Scientist: The target is an HMA domain-containing protein from Pseudomonadota: MHRQLFKISGLNDAQCVRALANAIQDLPSVTHIDISAGNSEVDVEHGNFVSPEEILQAIVDAGFEAEYTAH

The starting nanobody, numbered sequentially rather than by an antibody scheme, is: QVQLVESGGALVQPGGSLRLSCAASGFIPNVPHDRWYRQAPGKEREWVAGIRVSDGSTSYEDSVKGRFTISRDDARNTVYLQMNSLKPEDTAVYYCAKLVLISPRRLEAYWGQGTQVTVSS

Modelled complex:
């Protein structure tokens, strides 16, 4: 399992946090999501069937601006 | 402490069928997804199938599409994996997972202990 941190813009209220969680939880092999609106971050644990780029695309498709640092 | 218990794993010949079950020992609130994973010897645990609880939509890893079916029985709070046309490469320990919203911002997987499926002639 892999962990990836994303920096997120637009986490303004509980509805935004819910929408972000919904977008990520539908991805195959995601096993952990932890959203910090205060830090403008989301931490995601996932398997090999989804890539960090696919997670990023799901976040962007849900209406958020996001980025991550590749390792 | 709530536990997930898989059952139904067995030794079968190629082309055979098995139905795996995953039952919880108690109540688990706020579970948007149920999934099956498998771990073959010497490999990492890999996603196999998932079902979204809100609308029942299903998804499958490419190598099992058309052969495996995930389903739920809400009355029994049980998740199933029907496996048909089994192949030697399906040999693995199969795990169920429940994705649990423990808060609006945090989702965690709860895992079962696994059940062994062996496909061999």
């Amino acid at each position: 399992m892999h962990r990836q941190l994303f920096k997120i813009s637009g986490l303004n209220d509980a509805q935004c946090v819910r929408a972000l969680a919904n977008a990520i939880q539908d991805l195959p092999s995601v096993t952990h999501i932890d959203i910090s609106a205060g830090n403008s971050e989301v931490d995601v644990e996932h398997g090999n069937f989804v890539s960090p780029e696919e997670i990023l695309q799901a976040i962007v498709d849900a209406g958020f601006e996001a980025e991550y640092t590749a390792h | 402490q709530v536990q997930l218990v898989e059952s139904g794993g067995a030794l079968v010949q190629p082309g055979g069928s098995l139905r795996l079950s995953c039952a919880a020992s108690g109540f688990i609130p706020n579970v948007p997804h149920d999934r099956w994973y498998r771990q073959a010897p010497g490999k990492e645990r890999e996603w196999v199938a998932g079902i979204r609880v809100s609308d029942g939509s299903t998804s499958y890893e490419d190598s099992v599409k058309g052969r495996f079916t995930i389903s739920r029985d809400d009355a029994r709070n049980t998740v199933y994996l029907q496996m048909n046309s089994l192949k030697p490469e399906d040999t693995a320990v199969y795990y169920c997972a429940k994705l649990v919203l423990i808060s609006p911002r945090r989702l965690e997987a709860y895992w079962g202990q696994g059940t062994q499926v062996t496909v061999s002639s």

Colleague: Every structure and outcome here is computed, and none comes from an assay.

Scientist: Is it true that the nanobody change H33T would leave binding unaffected?

Colleague: No, predicted binding drops sharply. H33, in the CDR1 loop, rests against target Q25 and D26, hydrogen bonding to D26 and the Q25 backbone. With threonine, no reliable binding arrangement emerges, perhaps because its short, branched side chain cannot bridge both residues.

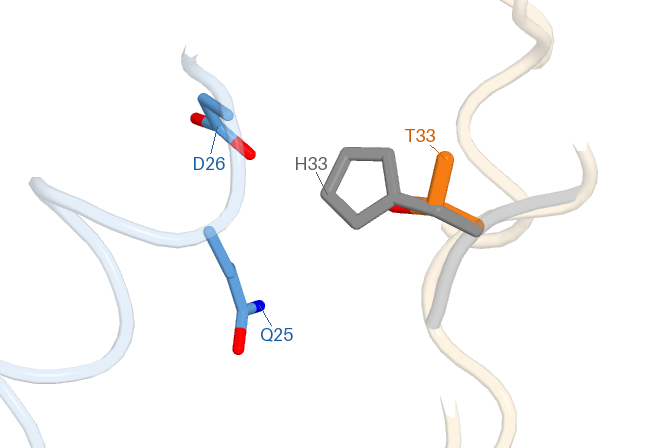
H33T overlaid on the earlier pose near target Q25 and D26, with the old side chain gray, the new one orange and target residues blue. Dashes in these pictures mark polar contacts in a single prediction; the text counts only contacts that most of the models share.

Scientist: Would R35T/L99R/L107D count as affinity maturation?

Colleague: No, it severely erodes predicted affinity. Binder R35 hydrogen bonds to the target backbone at Q25, L27 and V30. In CDR3, L99 only grazes the target, while L107 lies against target Q25 and I33 and pairs with the I33 backbone. The variant has no dependable pose. Shortening the arginine and charging both leucine sites could each hurt, but their effects cannot be separated.

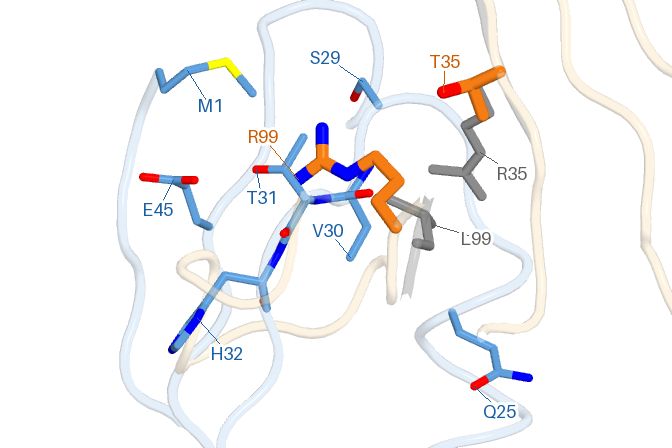
R35T and L99R overlaid on the earlier pose, with target residues including Q25, V30 and T31.

Scientist: Does R105A undermine what the running best already does well?

Colleague: No, it improves predicted binding and is carried forward. This CDR3 position loses a salt bridge to target D34 but keeps its packing and backbone hydrogen bond with target I35. Pairing with that strand may be easier with a small side chain, though the contacts alone don't explain the gain.

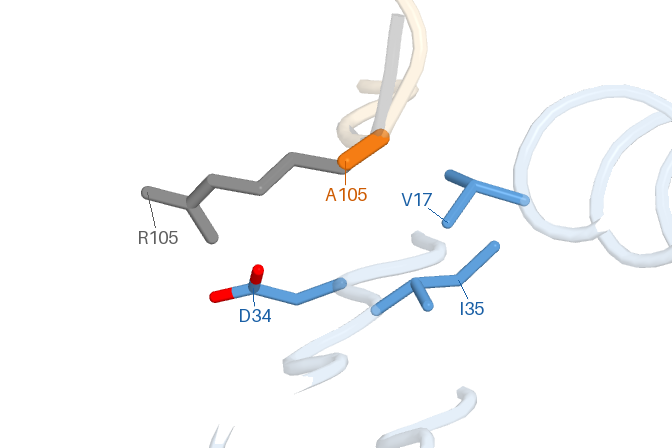
R105A beside target V17, D34 and I35.

Scientist: Is the H33K variant a stronger binder than the running best?

Colleague: No, it is predicted to be far weaker, and its placement becomes uncertain. Lysine can donate hydrogen bonds and might seem suited to acidic target D26, but a flexible charged chain apparently cannot replace the ring's fit against target Q25 and D26.

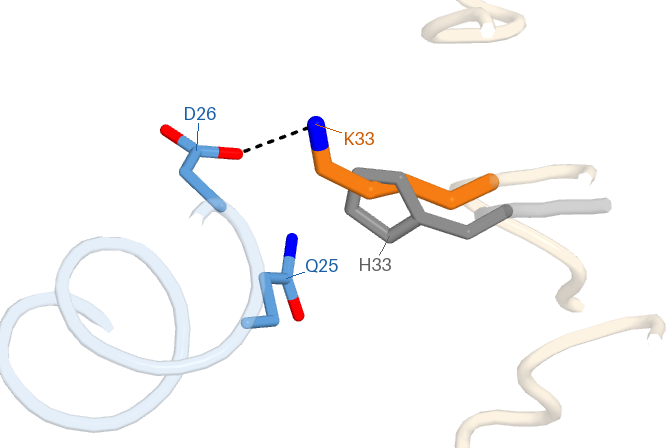
H33K beside target Q25 and D26.

Scientist: Is A105T a gain-of-affinity change?

Colleague: No, it reduces modelled affinity. Threonine keeps alanine's packing and backbone hydrogen bond with target I35, so no lost contact accounts for this. The added bulk may be unwelcome.

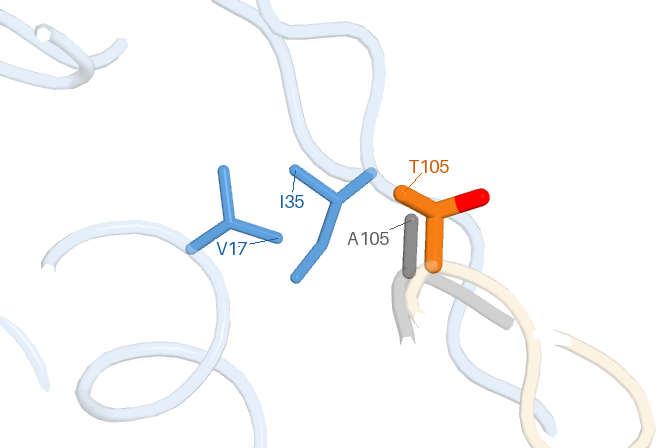
A105T beside target V17 and I35.

Scientist: Would H33Q/A105F/R106H leave binding as it is?

Colleague: No, binding is expected to fall steeply. This candidate alters the binder's contacts with target Q25 and D26 through position 33, with I35 through 105, and with D34 through 106. No trustworthy pose remains, and the loss cannot be assigned to one change.

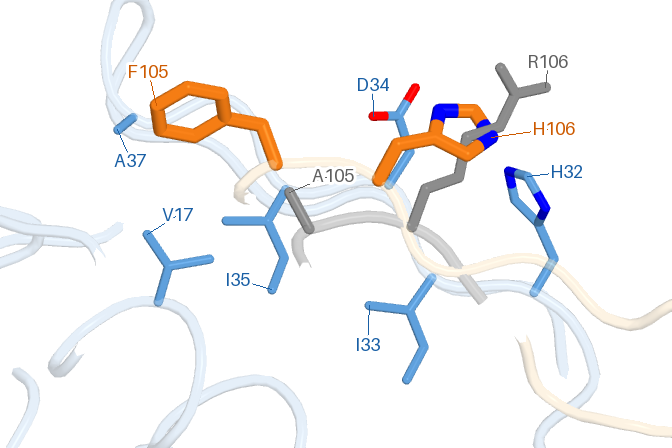
A105F and R106H, with target residues including V17, D34 and I35.

Scientist: Would H33F be considered an affinity-maturing change?

Colleague: No, computed affinity is far lower, with no well-defined complex. Phenylalanine keeps a flat ring but lacks histidine's nitrogens, suggesting that target Q25 and D26 need hydrogen bonding as well as packing.

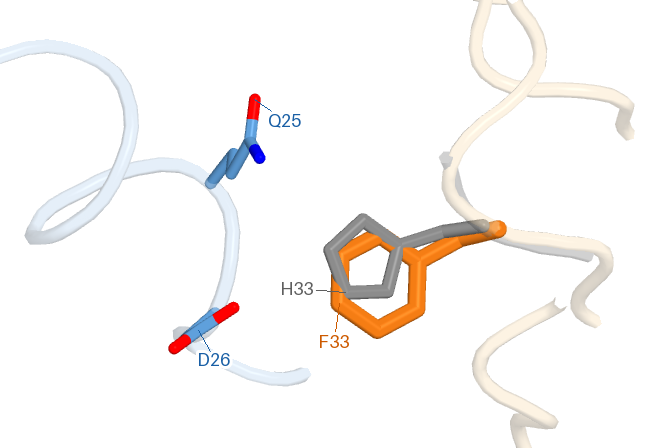
H33F beside target Q25 and D26.

Scientist: Does A109L undermine the running best?

Colleague: Yes, predicted binding weakens. A109 in CDR3 sits against target T31, and their backbones share a hydrogen bond. With leucine the pose is uncertain, plausibly because such closely paired chains leave little room for it.

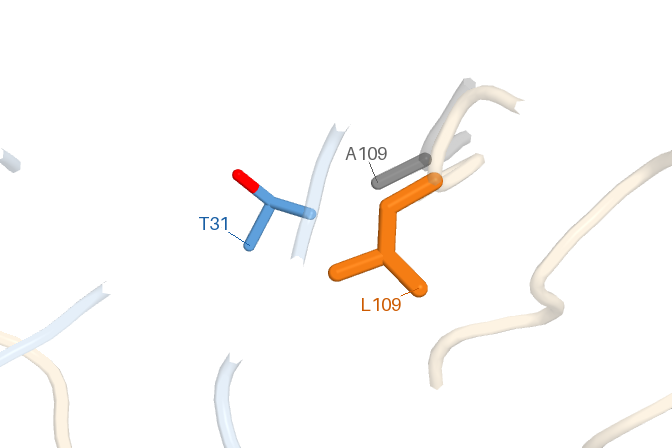
A109L beside target T31.

Scientist: Does the E108Y variant bind more strongly than the running best?

Colleague: No, it is predicted to be about equivalent, so it is not kept. Glutamate and tyrosine at this CDR3 position both lean on target H32, suggesting that the negative charge is dispensable. Framework E46 also gains packing and a hydrogen bond with target N48, without a clear net benefit.

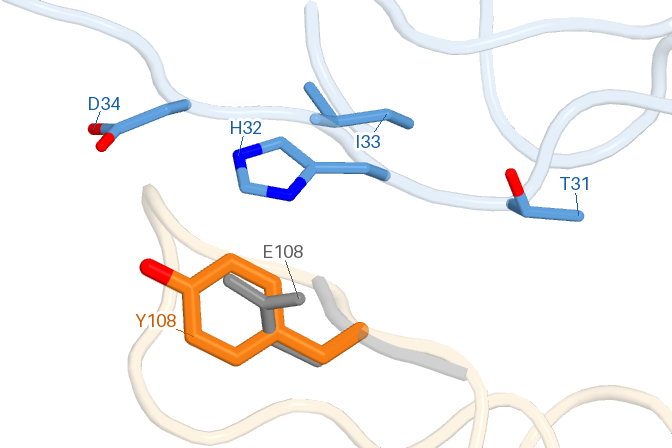
E108Y beside target T31, H32, I33 and D34.

Scientist: Does A105F, taken alone, bring a gain in affinity?

Colleague: No, modelled affinity declines. Phenylalanine retains the interactions with target I35 and also reaches V17 on a target helix. That extra hydrophobic contact apparently fails to repay the cost of accommodating a large ring.

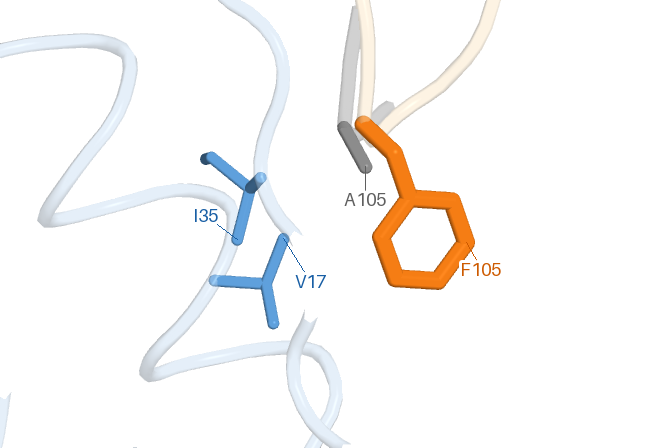
A105F beside target V17 and I35.

Scientist: Is it true that R52Q would make no difference to binding?

Colleague: No, predicted binding drops. R52 in CDR2 forms a salt bridge with target D26 and lies against it. The shorter, neutral glutamine hardly reaches that aspartate, so the lost charge pairing is the likely cause.

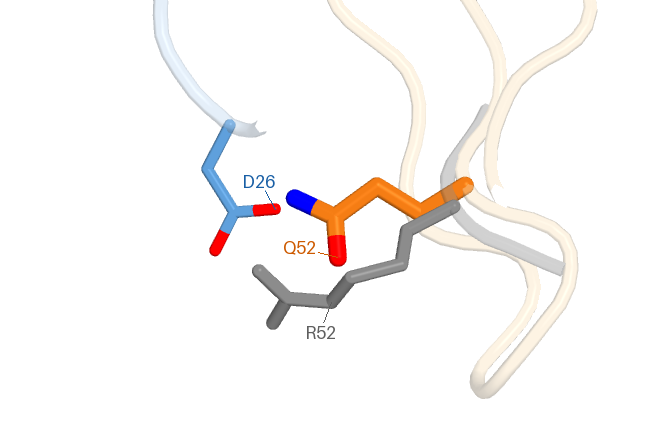
R52Q beside target D26.

Scientist: Would A109S mature affinity?

Colleague: Yes, predicted affinity rises greatly, and A109S joins R105A in the running best. Serine keeps alanine's packing and backbone pairing with target T31, and its hydroxyl adds a hydrogen bond to the T31 backbone. Binder L99 also settles against target Q25 and T31. Serine seems small enough to fit while fastening the strand at a second point.

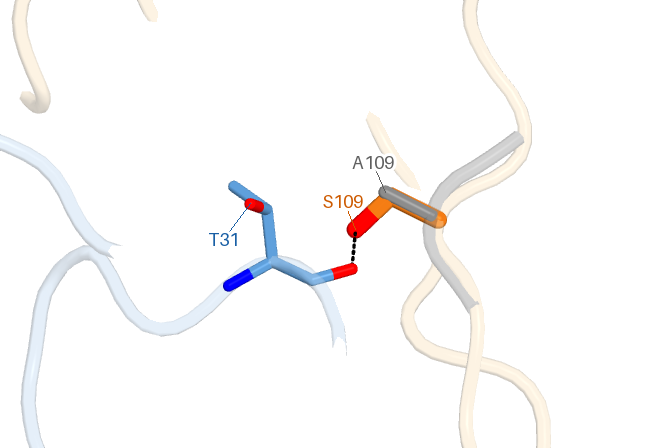
A109S beside target T31.

Scientist: Does P32R/R52K/E108D undercut the running best?

Colleague: No, it builds on it in the prediction, and all three changes are kept. In CDR1, R32 touches target Q25 as proline does. K52 preserves the salt bridge to target D26 and adds packing there, while D108 hydrogen bonds to target H32, which glutamate only rests against in the preceding design. Any of them could contribute to the gain.

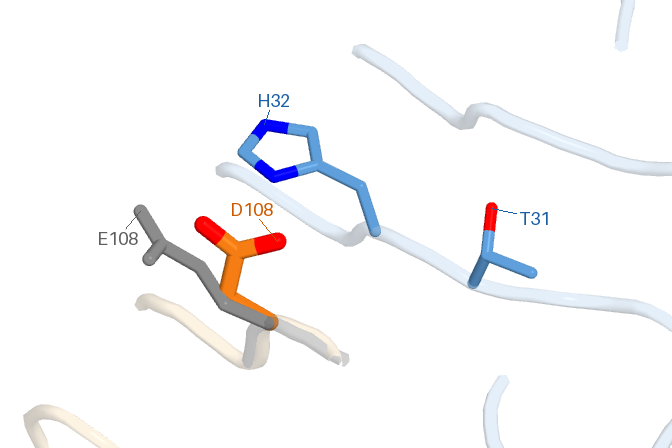
E108D beside target T31 and H32.

Scientist: Is the H33N variant a stronger binder than this running best?

Colleague: No, it is modelled as weaker. Asparagine keeps a hydrogen bond to target D26 but loses the one to the Q25 backbone, along with histidine's packing on both. Binder R106 gains contact with target H32, apparently too little to compensate.

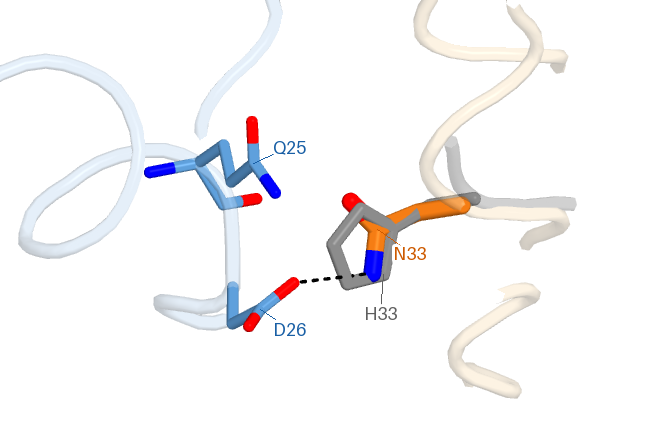
H33N beside target Q25 and D26.

Scientist: Is A105R a gain-of-affinity change in this background?

Colleague: No, restoring arginine lowers expected affinity. It makes the same contacts with target I35 as alanine, and the original salt bridge to target D34 does not return. The contacts don't explain the drop, but it fits a preference for a small residue here.

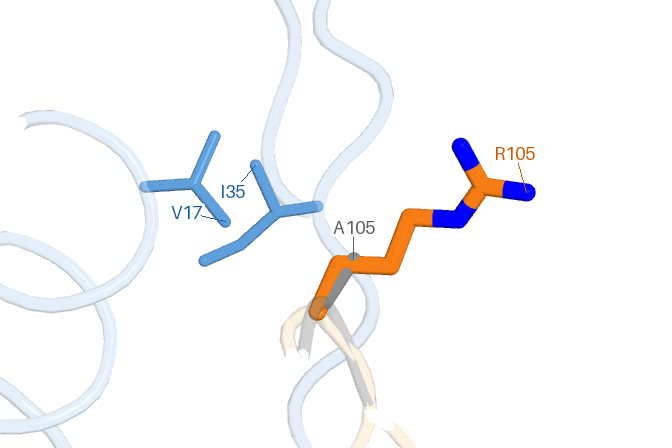
A105R beside target V17 and I35.

Scientist: Would R32L/R35P/D108E leave binding unaffected?

Colleague: No, predicted binding falls a long way. Binder L32 only brushes target Q25, and E108 trades the hydrogen bond to target H32 for simple packing. P35 makes no lasting target contact, giving up arginine's bonds to the backbone of target Q25, L27 and V30. That looks costly, and proline may also distort the binder, but this candidate doesn't isolate it.

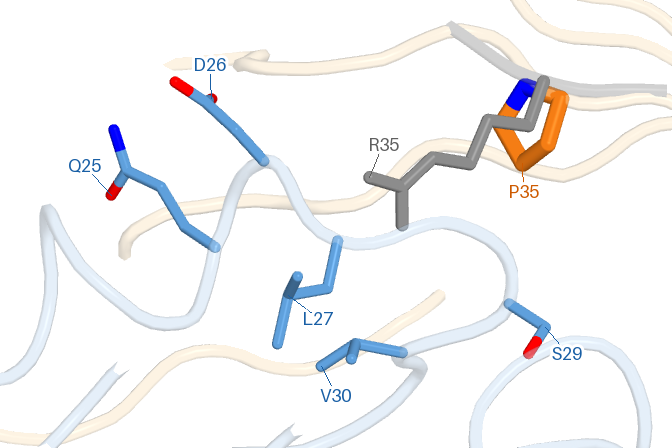
R35P beside target Q25, D26, L27, S29 and V30.

Scientist: Which design comes out best overall?

Colleague: The one carrying P32R/R52K/R105A/E108D/A109S, which has a confidently modelled interface and is predicted to bind far better than the start: QVQLVESGGALVQPGGSLRLSCAASGFIPNVRHDRWYRQAPGKEREWVAGIKVSDGSTSYEDSVKGRFTISRDDARNTVYLQMNSLKPEDTAVYYCAKLVLISPARLDSYWGQGTQVTVSS

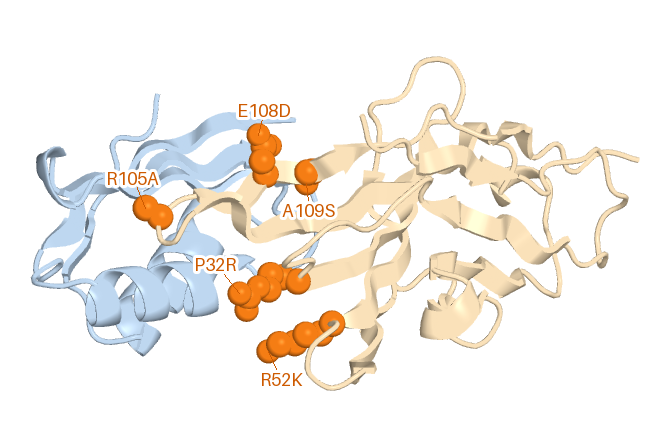
The final complex, with the target pale blue, the binder pale orange and side chains that differ from the start as orange spheres.

Scientist: What does this target want from a binder?

Colleague: The predictions favor holding it in two main places. Around target Q25 and D26, they favor histidine at binder position 33, which combines packing with hydrogen bonds, and a positive residue at 52. They also support keeping binder R35 against the target backbone and L107 against target Q25 and I33, though those two are replaced only alongside other changes.

Along the target strand, they favor CDR3 backbone pairing, with binder 105, 107 and 109 meeting I35, I33 and T31. Alanine does best of the residues tried at 105, and serine at 109. Position 108 seems more tolerant, and the individual value of D108 or R32 is unresolved. Framework Y37, W47 and W111 supply further packing but go untested.

The changes to avoid, by these predictions, are replacing binder H33, neutralizing 52, and adding bulk at 105 or 109, even where a larger side chain offers an extra contact.